Q: How does a small helical protein grip a loop-rich surface where tryptophan, proline and valine lie among charged side chains? It has to cover the greasy patches without stranding polar groups away from water.

The target is a DUF4825 domain-containing protein from Bacillota: MNADNYKISTLPYIENASNEIMEKYNIKAQYETEPPHGDSIYSISIKGKALPFWIYGRDVTFIGNSMVMVESVRCKTWDPIETIIIDLENEVYASLKEWYTDISFVNNRIELSNQVVKMDKRILNNFENLEWISF

The starting design is a 70-residue minibinder: NPYYDEMGIPPHAQKLIDAAFEAAEKVAKRGSEEEGDALAEELARKNEKYIPYEELLIMLRYFILMARRR

Structure prediction before any mutation:
């Protein structure tokens, strides 16, 4: 079992945060706006490249040493929120097409669920079938 | 709040929306899950003239969830 590939670490707030992965991949977040009574929204760059979406600066979840999941928003839109996985090393991202509020590693698999919107739990077994987009 | 201004939400509506979140915070602290869901639906319906119903509903439900977790 290669458990090291799925070590999950969640950063509850990206504001003024720094860790080894953020430094390695030059992950920068710039405050853009804040919905009333909501969490701050940031534009993001990775390895000096601006990504074409904004993220909530909350629950930024690192998977292994080179992947991160974020809650994306289209600029200046209320909904829908989509969870995006970013492969930092290969400079690609893929939308998971749904918004997941909870991400965990259970039984050697990534489990995704949402406590706000009723939906079935999703098991993410591998990343090969995702619709990767280069940035 | 610049977000309100960007969306074209007039000042009186901003106050109504703020009051909705104040009520949501109270139900997060003192109400059941069912009471929280019901209140979020009620508040989203009341204010759908200013923020689309589904968007405000999700904002309120997330706010309640996070207020309970903190």
């Amino acid at each position: 079992m290669n458990a090291d590939n799925y070590k999950i670490s969640t950063l509850p707030y990206i504001e003024n945060a720094s860790n080894e992965i953020m430094e390695k991949y030059n992950i920068k977040a710039q405050y853009e706006t804040e919905p009333p009574h909501g969490d701050s929204i940031y534009s993001i760059s990775i390895k000096g490249k601006a990504l074409p979406f904004w993220i909530y600066g909350r629950d930024v979840t690192f998977i292994g040493n080179s992947m991160v999941m974020v809650e994306s928003v289209r600029c200046k839109t209320w909904d829908p929120i989509e969870t995006i996985i970013i492969d930092l090393e290969n400079e690609v991202y893929a939308s998971l097409k749904e918004w997941y509020t909870d991400i965990s590693f259970v039984n050697n698999r990534i489990e995704l669920s949402n406590q706000v919107v009723k939906m079935d739990k999703r098991i993410l077994n591998n990343f090969e079938n995702l619709e990767w987009i280069s940035f | 709040n610049p977000y309100y201004d960007e969306m074209g939400i007039p000042p009186h509506a901003q106050k109504l929306i703020d009051a909705a979140f104040e009520a949501a915070e109270k139900v997060a602290k003192r109400g059941s899950e069912e009471e929280g869901d019901a209140l979020a639906e009620e508040l989203a319906r009341k204010n759908e003239k200013y923020i689309p119903y589904e968007e405000l509903l999700i904002m309120l439900r997330y706010f309640i969830l996070m207020a309970r977790r903190r």

A: Each side chain has to suit its neighbours in shape and chemistry. Each mutant is compared with the parent, the best design so far. The structures here are models, so every effect on binding is a prediction rather than a measurement.

Q: What does Glu6Arg do, in the binder's first helix?

A: Glu6 only grazes target Lys76. Predicted binding is about the same, so the parent stays. Arginine brushes target Glu32, Thr33, Trp54 and Lys76, probably too loosely for its charge to matter.

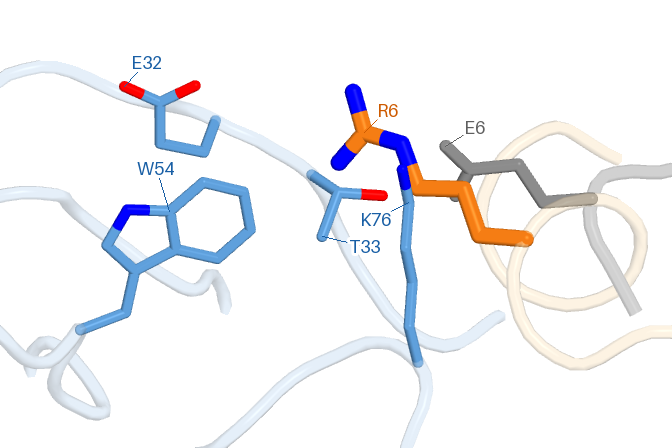
Glu6Arg near target Glu32, Thr33, Trp54 and Lys76, with the old side chain gray, the new one orange and target residues blue. These views use one predicted model apiece and draw its polar contacts as dashes; some don't hold up in repeat predictions, and the text doesn't count them.

Q: And Tyr3Glu, in the same helix?

A: Tyr3 lies against target Thr33, Glu34, Pro35, Pro36 and Trp78. The edit is predicted to be harmless, but is not kept. Glutamate still meets Glu34 and Pro36, and a hydrogen bond to Thr33 may offset the lost ring.

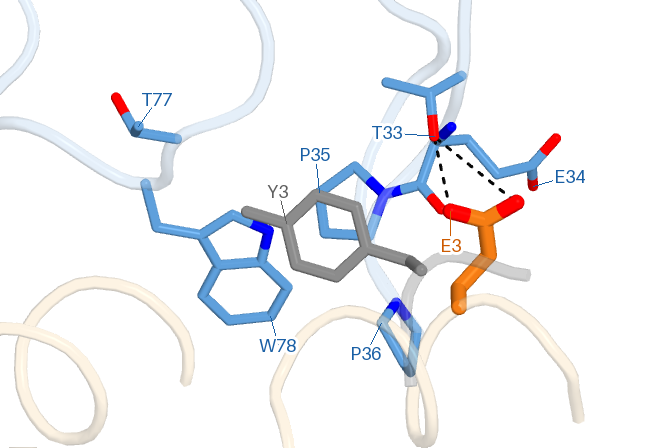
Tyr3Glu beside target Thr33, Glu34, Pro36 and Trp78.

Q: What about Asp18Pro, in the second helix?

A: Asp18 rests against target His37 and hydrogen-bonds to it. The mutant comes out behind in the prediction. Proline hardly reaches His37 and cannot make that bond; lacking a backbone NH, it may also strain the helix.

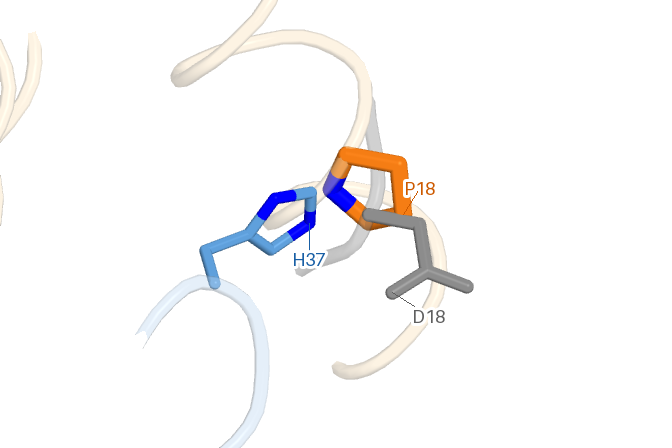
Asp18Pro beside target His37.

Q: How does Tyr3Met fare?

A: It replaces the ring lying along target Thr33 to Pro36 and Trp78. Predicted binding is stronger, and this becomes the parent. Methionine keeps those contacts except Thr33, while binder Asn1 hydrogen-bonds to the backbone of target Pro35 and binder Pro2 meets target Glu34. The binder's tip may settle closer, though that is an inference.

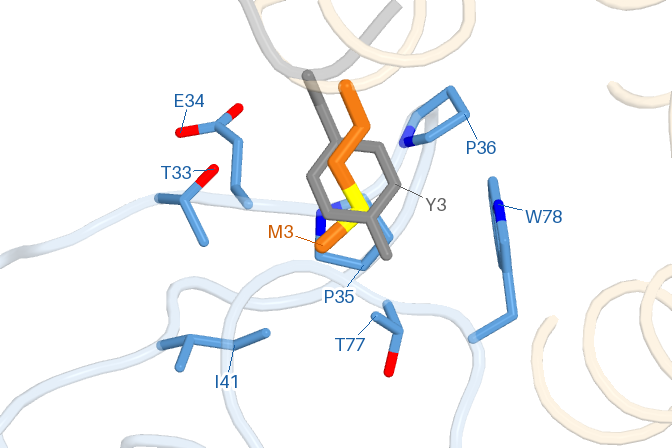
Tyr3Met with target Thr33 to Pro36 and Trp78.

Q: What happens with Phe63Ile, in the fourth helix?

A: Phe63 presses against target His37. The edit is predicted to weaken binding greatly. Isoleucine scarcely touches the histidine, suggesting that a shorter, branched chain cannot replace the ring's reach and flat face.

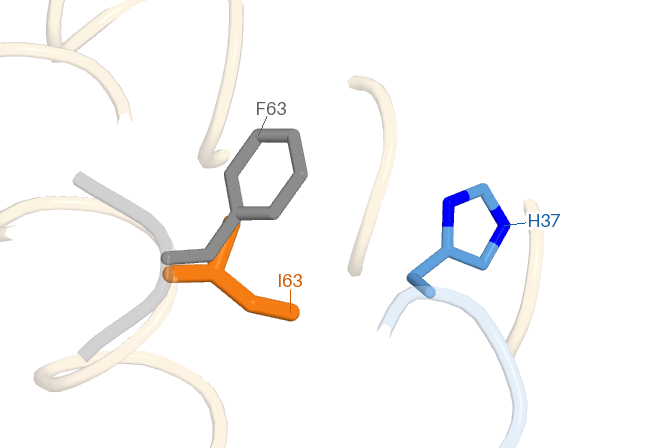
Phe63Ile beside target His37.

Q: And Glu55Ala, earlier in that helix?

A: Glu55 leans on target Trp78. The mutant comes out level in the prediction and is set aside. Alanine touches both Trp78 and target Asp79, so the carboxylate seems to contribute little.

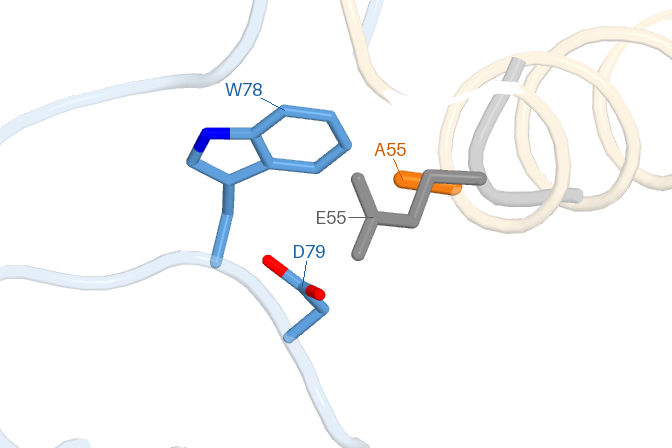
Glu55Ala with target Trp78 and Asp79.

Q: What about Glu55Lys?

A: Again the starting point is glutamate against target Trp78. This mutant comes out ahead in the prediction, and Lys55 joins Met3 in the parent. Lysine forms a salt bridge with target Asp79, which neither glutamate nor alanine can offer. That likely explains the gain, which comes even as the recent contacts of binder Asn1 and Pro2 disappear.

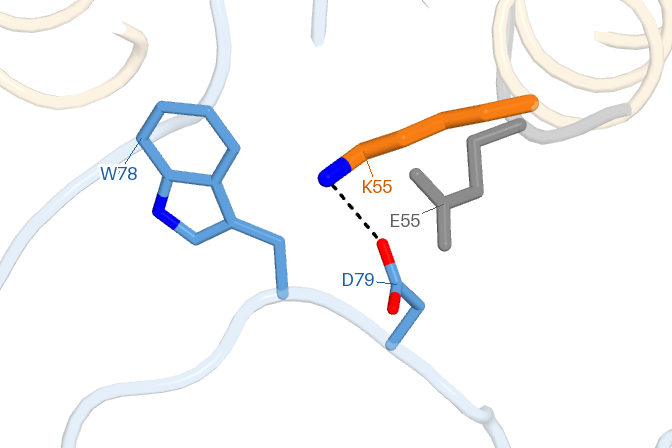
Glu55Lys with target Trp78 and Asp79.

Q: What does Arg70Lys do at the binder's C-terminus?

A: Arg70 lies against target Tyr13, hydrogen-bonds to it and forms a salt bridge with target Asp39. Predicted binding is weaker. Lysine finds no steady partner, so charge alone apparently cannot replace arginine's broad, hydrogen-bonding guanidinium group.

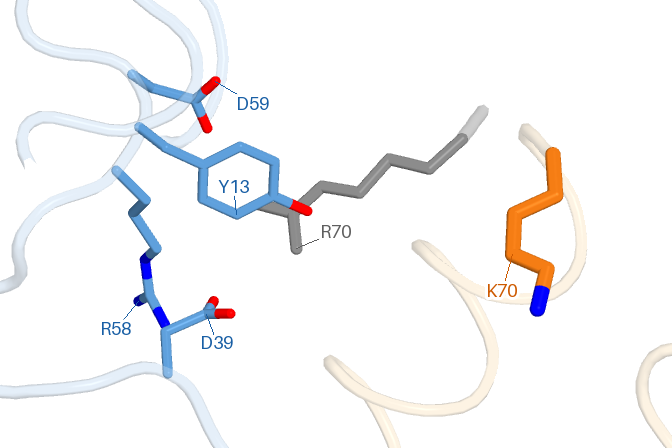
Arg70Lys near target Tyr13, Asp39, Arg58 and Asp59.

Q: And Asn1Gly, at the other end?

A: In this parent, Asn1 only skims target Pro36. The edit is predicted to be harmless, and the parent stands. Glycine makes no lasting contact, but there seems little to lose here.

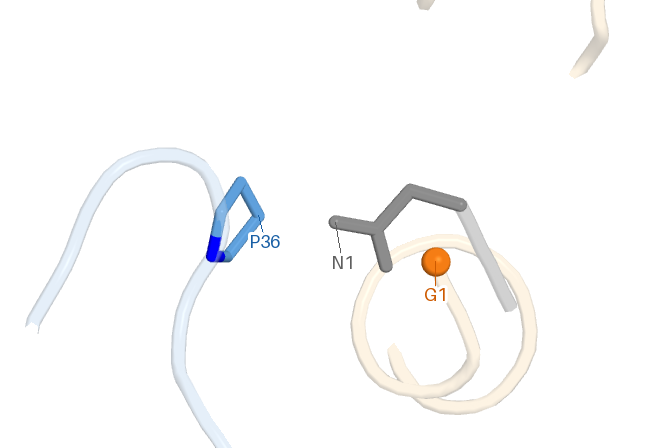
Asn1Gly near target Pro36.

Q: How about Leu65Gln, in the fourth helix?

A: Leu65 sits against target Gln115. The mutant comes out far behind in the prediction. Glutamine only brushes target Gln115 and Val116, while binder Arg69 and Arg70 lose their hydrogen bonds to target Gln115 and Tyr13, respectively. Leucine's nonpolar packing may seat this end of the helix.

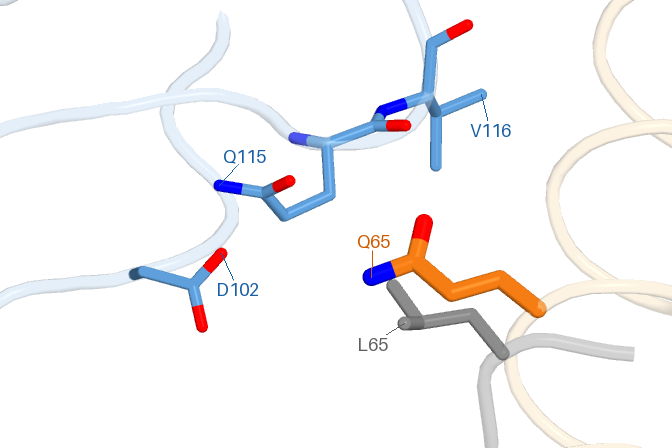
Leu65Gln with target Asp102, Gln115 and Val116.

Q: What does Phe21Tyr do in the second helix?

A: Phe21 contacts target His37. The added hydroxyl is predicted to be harmful. Tyrosine still meets His37, but binder Phe63 loses that contact, and binder Arg61 and Arg69 lose hydrogen bonds to the target. Accommodating the hydroxyl may shift the binder.

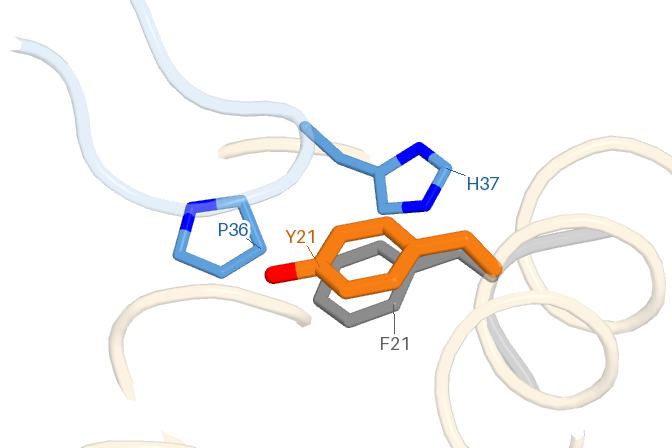
Phe21Tyr beside target Pro36 and His37.

Q: And Phe21Leu?

A: This removes the ring that faces target His37. Predicted binding is far weaker. The model cannot place the binder with confidence, so there are no reliable contacts to explain the result.

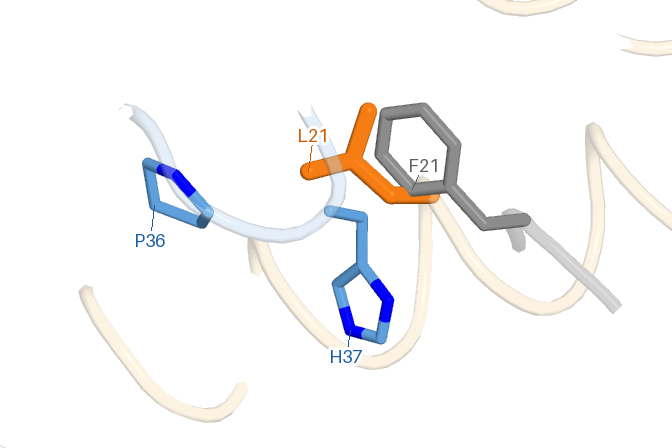
Phe21Leu with target Pro36 and His37.

Q: What about Tyr62Thr, in the fourth helix?

A: Tyr62 hydrogen-bonds to target Arg58 and nestles against it, Trp99 and Val116. The edit is predicted to strengthen binding, and Thr62 joins Met3 and Lys55 in the parent. Threonine hardly touches those three residues. However, binder Leu65 now meets target Thr101, binder Met66 meets target Arg58, and binder Arg69 gains a salt bridge to target Asp59 while losing its bond to Gln115. Removing bulk plausibly lets the neighbours fit better.

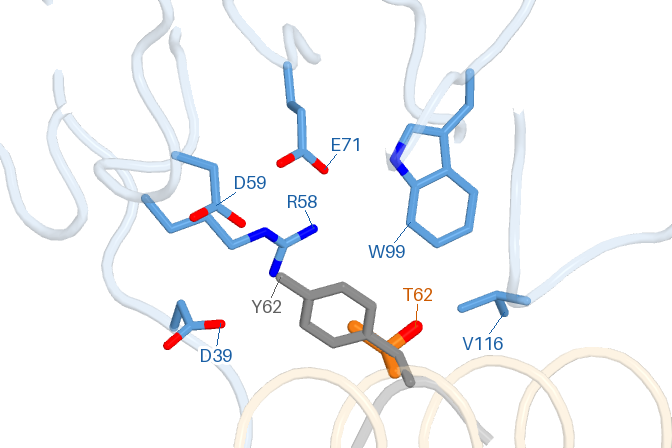
Tyr62Thr among target Arg58, Asp59, Trp99 and Val116.

Q: What does Met3Asn do in this parent?

A: Met3 touches target Glu34, Pro36 and Trp78. Predicted binding is essentially unchanged, so methionine stays. Asparagine keeps all three contacts and hydrogen-bonds to the Glu34 backbone, perhaps making up for its smaller nonpolar surface.

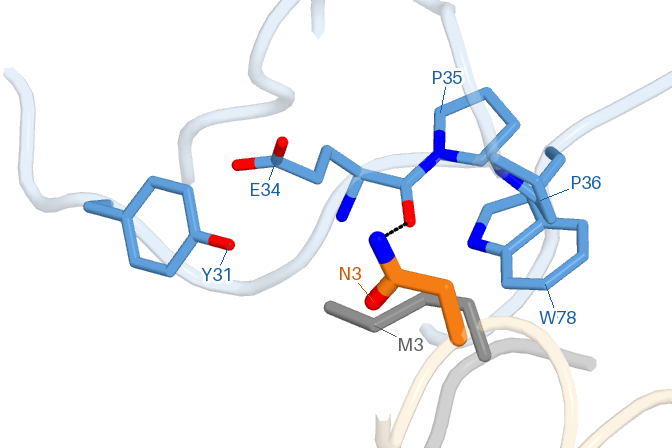
Met3Asn beside target Glu34, Pro36 and Trp78.

Q: And Met3Arg?

A: The same contacts with target Glu34, Pro36 and Trp78 are in play. The mutant comes out even in the prediction and is not adopted. Arginine trades Glu34 for packing and a hydrogen bond at target Thr33, apparently a fair exchange.

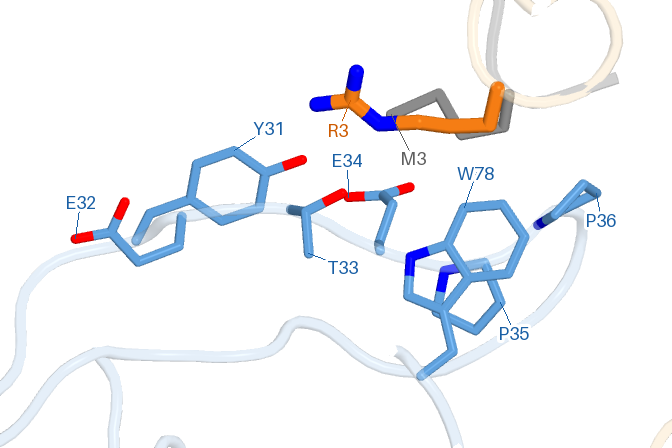
Met3Arg with target Thr33, Glu34, Pro36 and Trp78.

Q: How does Arg61Pro fare, in the fourth helix?

A: Arg61 rests on target Val116 and hydrogen-bonds to its backbone. The edit is predicted to be very harmful. No trustworthy bound arrangement emerges, but proline cannot donate that bond and probably distorts the helix.

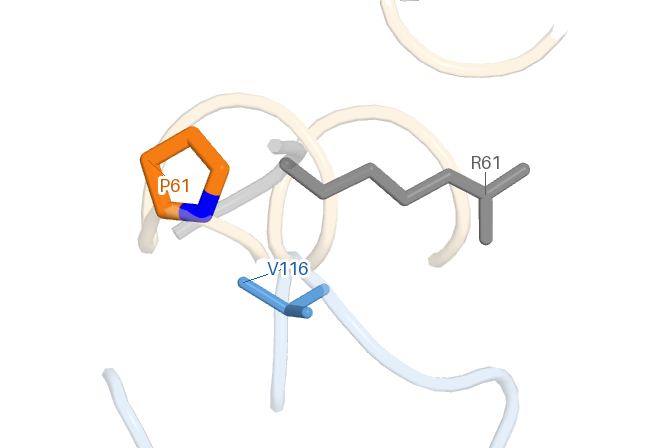
Arg61Pro laid onto the parent's pose, beside target Val116.

Q: What about Met3Pro?

A: Met3 still lies against target Glu34, Pro36 and Trp78. Predicted binding is about the same, and the parent is retained. Proline keeps Pro36 and Trp78, and binder Met59 also reaches Pro36. It is likely tolerated because a helix's first turn does not need its backbone NH.

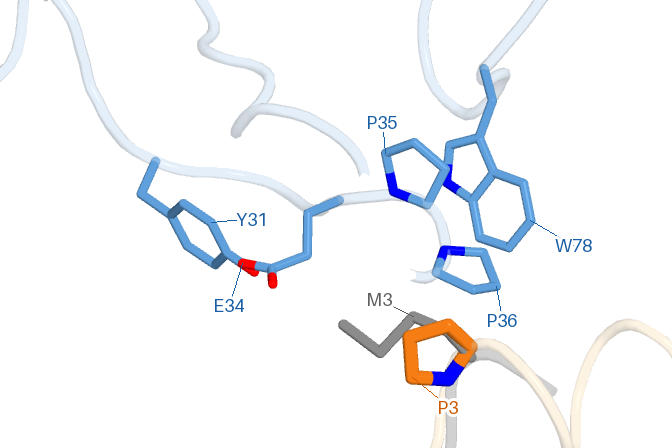
Met3Pro near target Glu34, Pro36 and Trp78.

Q: What happens with Ile58Tyr, in the fourth helix?

A: Ile58 fits against target Trp99 and Val117. The edit is predicted to weaken binding sharply. Tyrosine keeps Trp99 but loses Val117, suggesting that a long ring with a polar tip fits this nonpolar patch poorly.

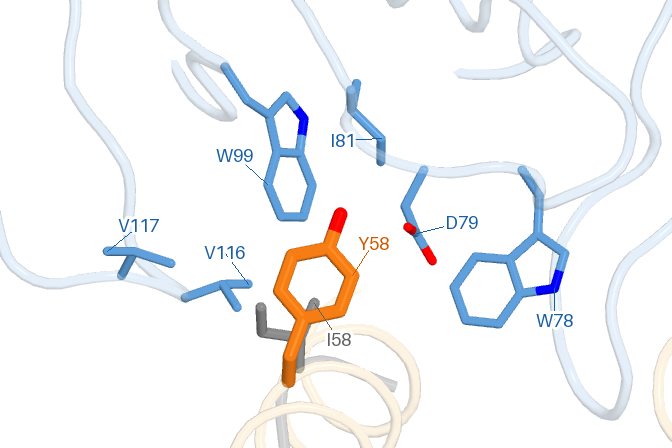
Ile58Tyr among target Trp78, Trp99, Val116 and Val117.

Q: And Phe21Leu, now with Thr62 in the parent?

A: Phe21 still faces target His37. The mutant again comes out far behind in the prediction. This time leucine is seen against target Pro36 and His37, but binder Tyr4 loses its hydrogen bond to His37, and binder Met7 and Ile58 slip off target Pro36 and Trp99, respectively. As with tyrosine here, the losses lie elsewhere, so phenylalanine may help position the whole interface.

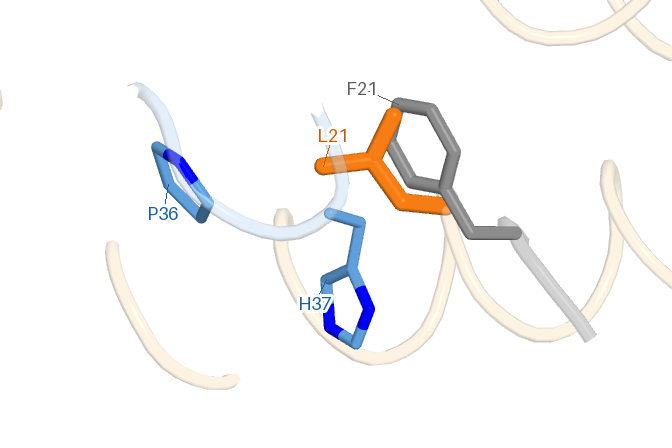
Phe21Leu in the Thr62 parent, with target Pro36 and His37.

Q: Which design is best overall?

A: It carries Tyr3Met/Glu55Lys/Tyr62Thr, and its predicted binding is far stronger than the starting design's, with a confidently modelled interface.

Its sequence is: NPMYDEMGIPPHAQKLIDAAFEAAEKVAKRGSEEEGDALAEELARKNEKYIPYEKLLIMLRTFILMARRR

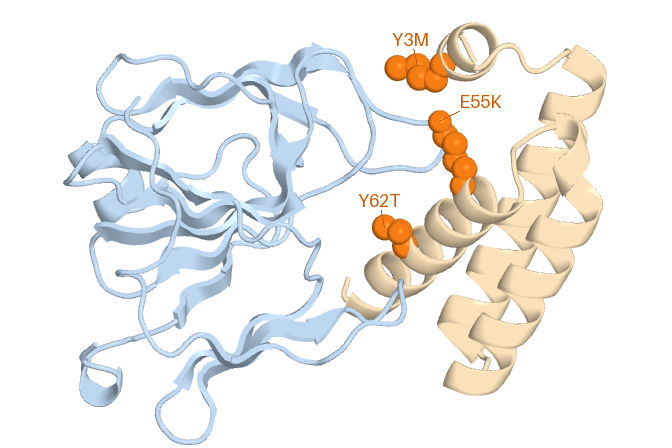
The final complex, with the target pale blue, the binder pale orange and the Tyr3Met/Glu55Lys/Tyr62Thr side chains as orange spheres.

Q: So what does this target want from a binder?

A: The predictions favor surrounding target His37 with phenylalanines at binder positions 21 and 63 and hydrogen bonds from binder Asp18 and Tyr4. Binder Met3 and Met7 cover target Pro36 and Trp78, although position 3 accepts quite different side chains.

Along the fourth helix, they favor lysine at 55 for target Asp79, isoleucine at 58 for target Trp99 and Val117, arginine at 61 for the target's Val116 backbone, and leucine at 65 for target Thr101 and Gln115. A small residue at 62 appears to let binder Met66 reach target Arg58, and binder Arg69 pair with target Asp59 as well as Asp102. Arginine is preferred to lysine at 70 in an earlier parent, though it is not among the final design's steady contacts.

The predictions argue against proline at binder position 18 or 61, tyrosine at 58 or 62, a polar amide at 65, and replacing either phenylalanine beside target His37, even by adding just a hydroxyl at 21.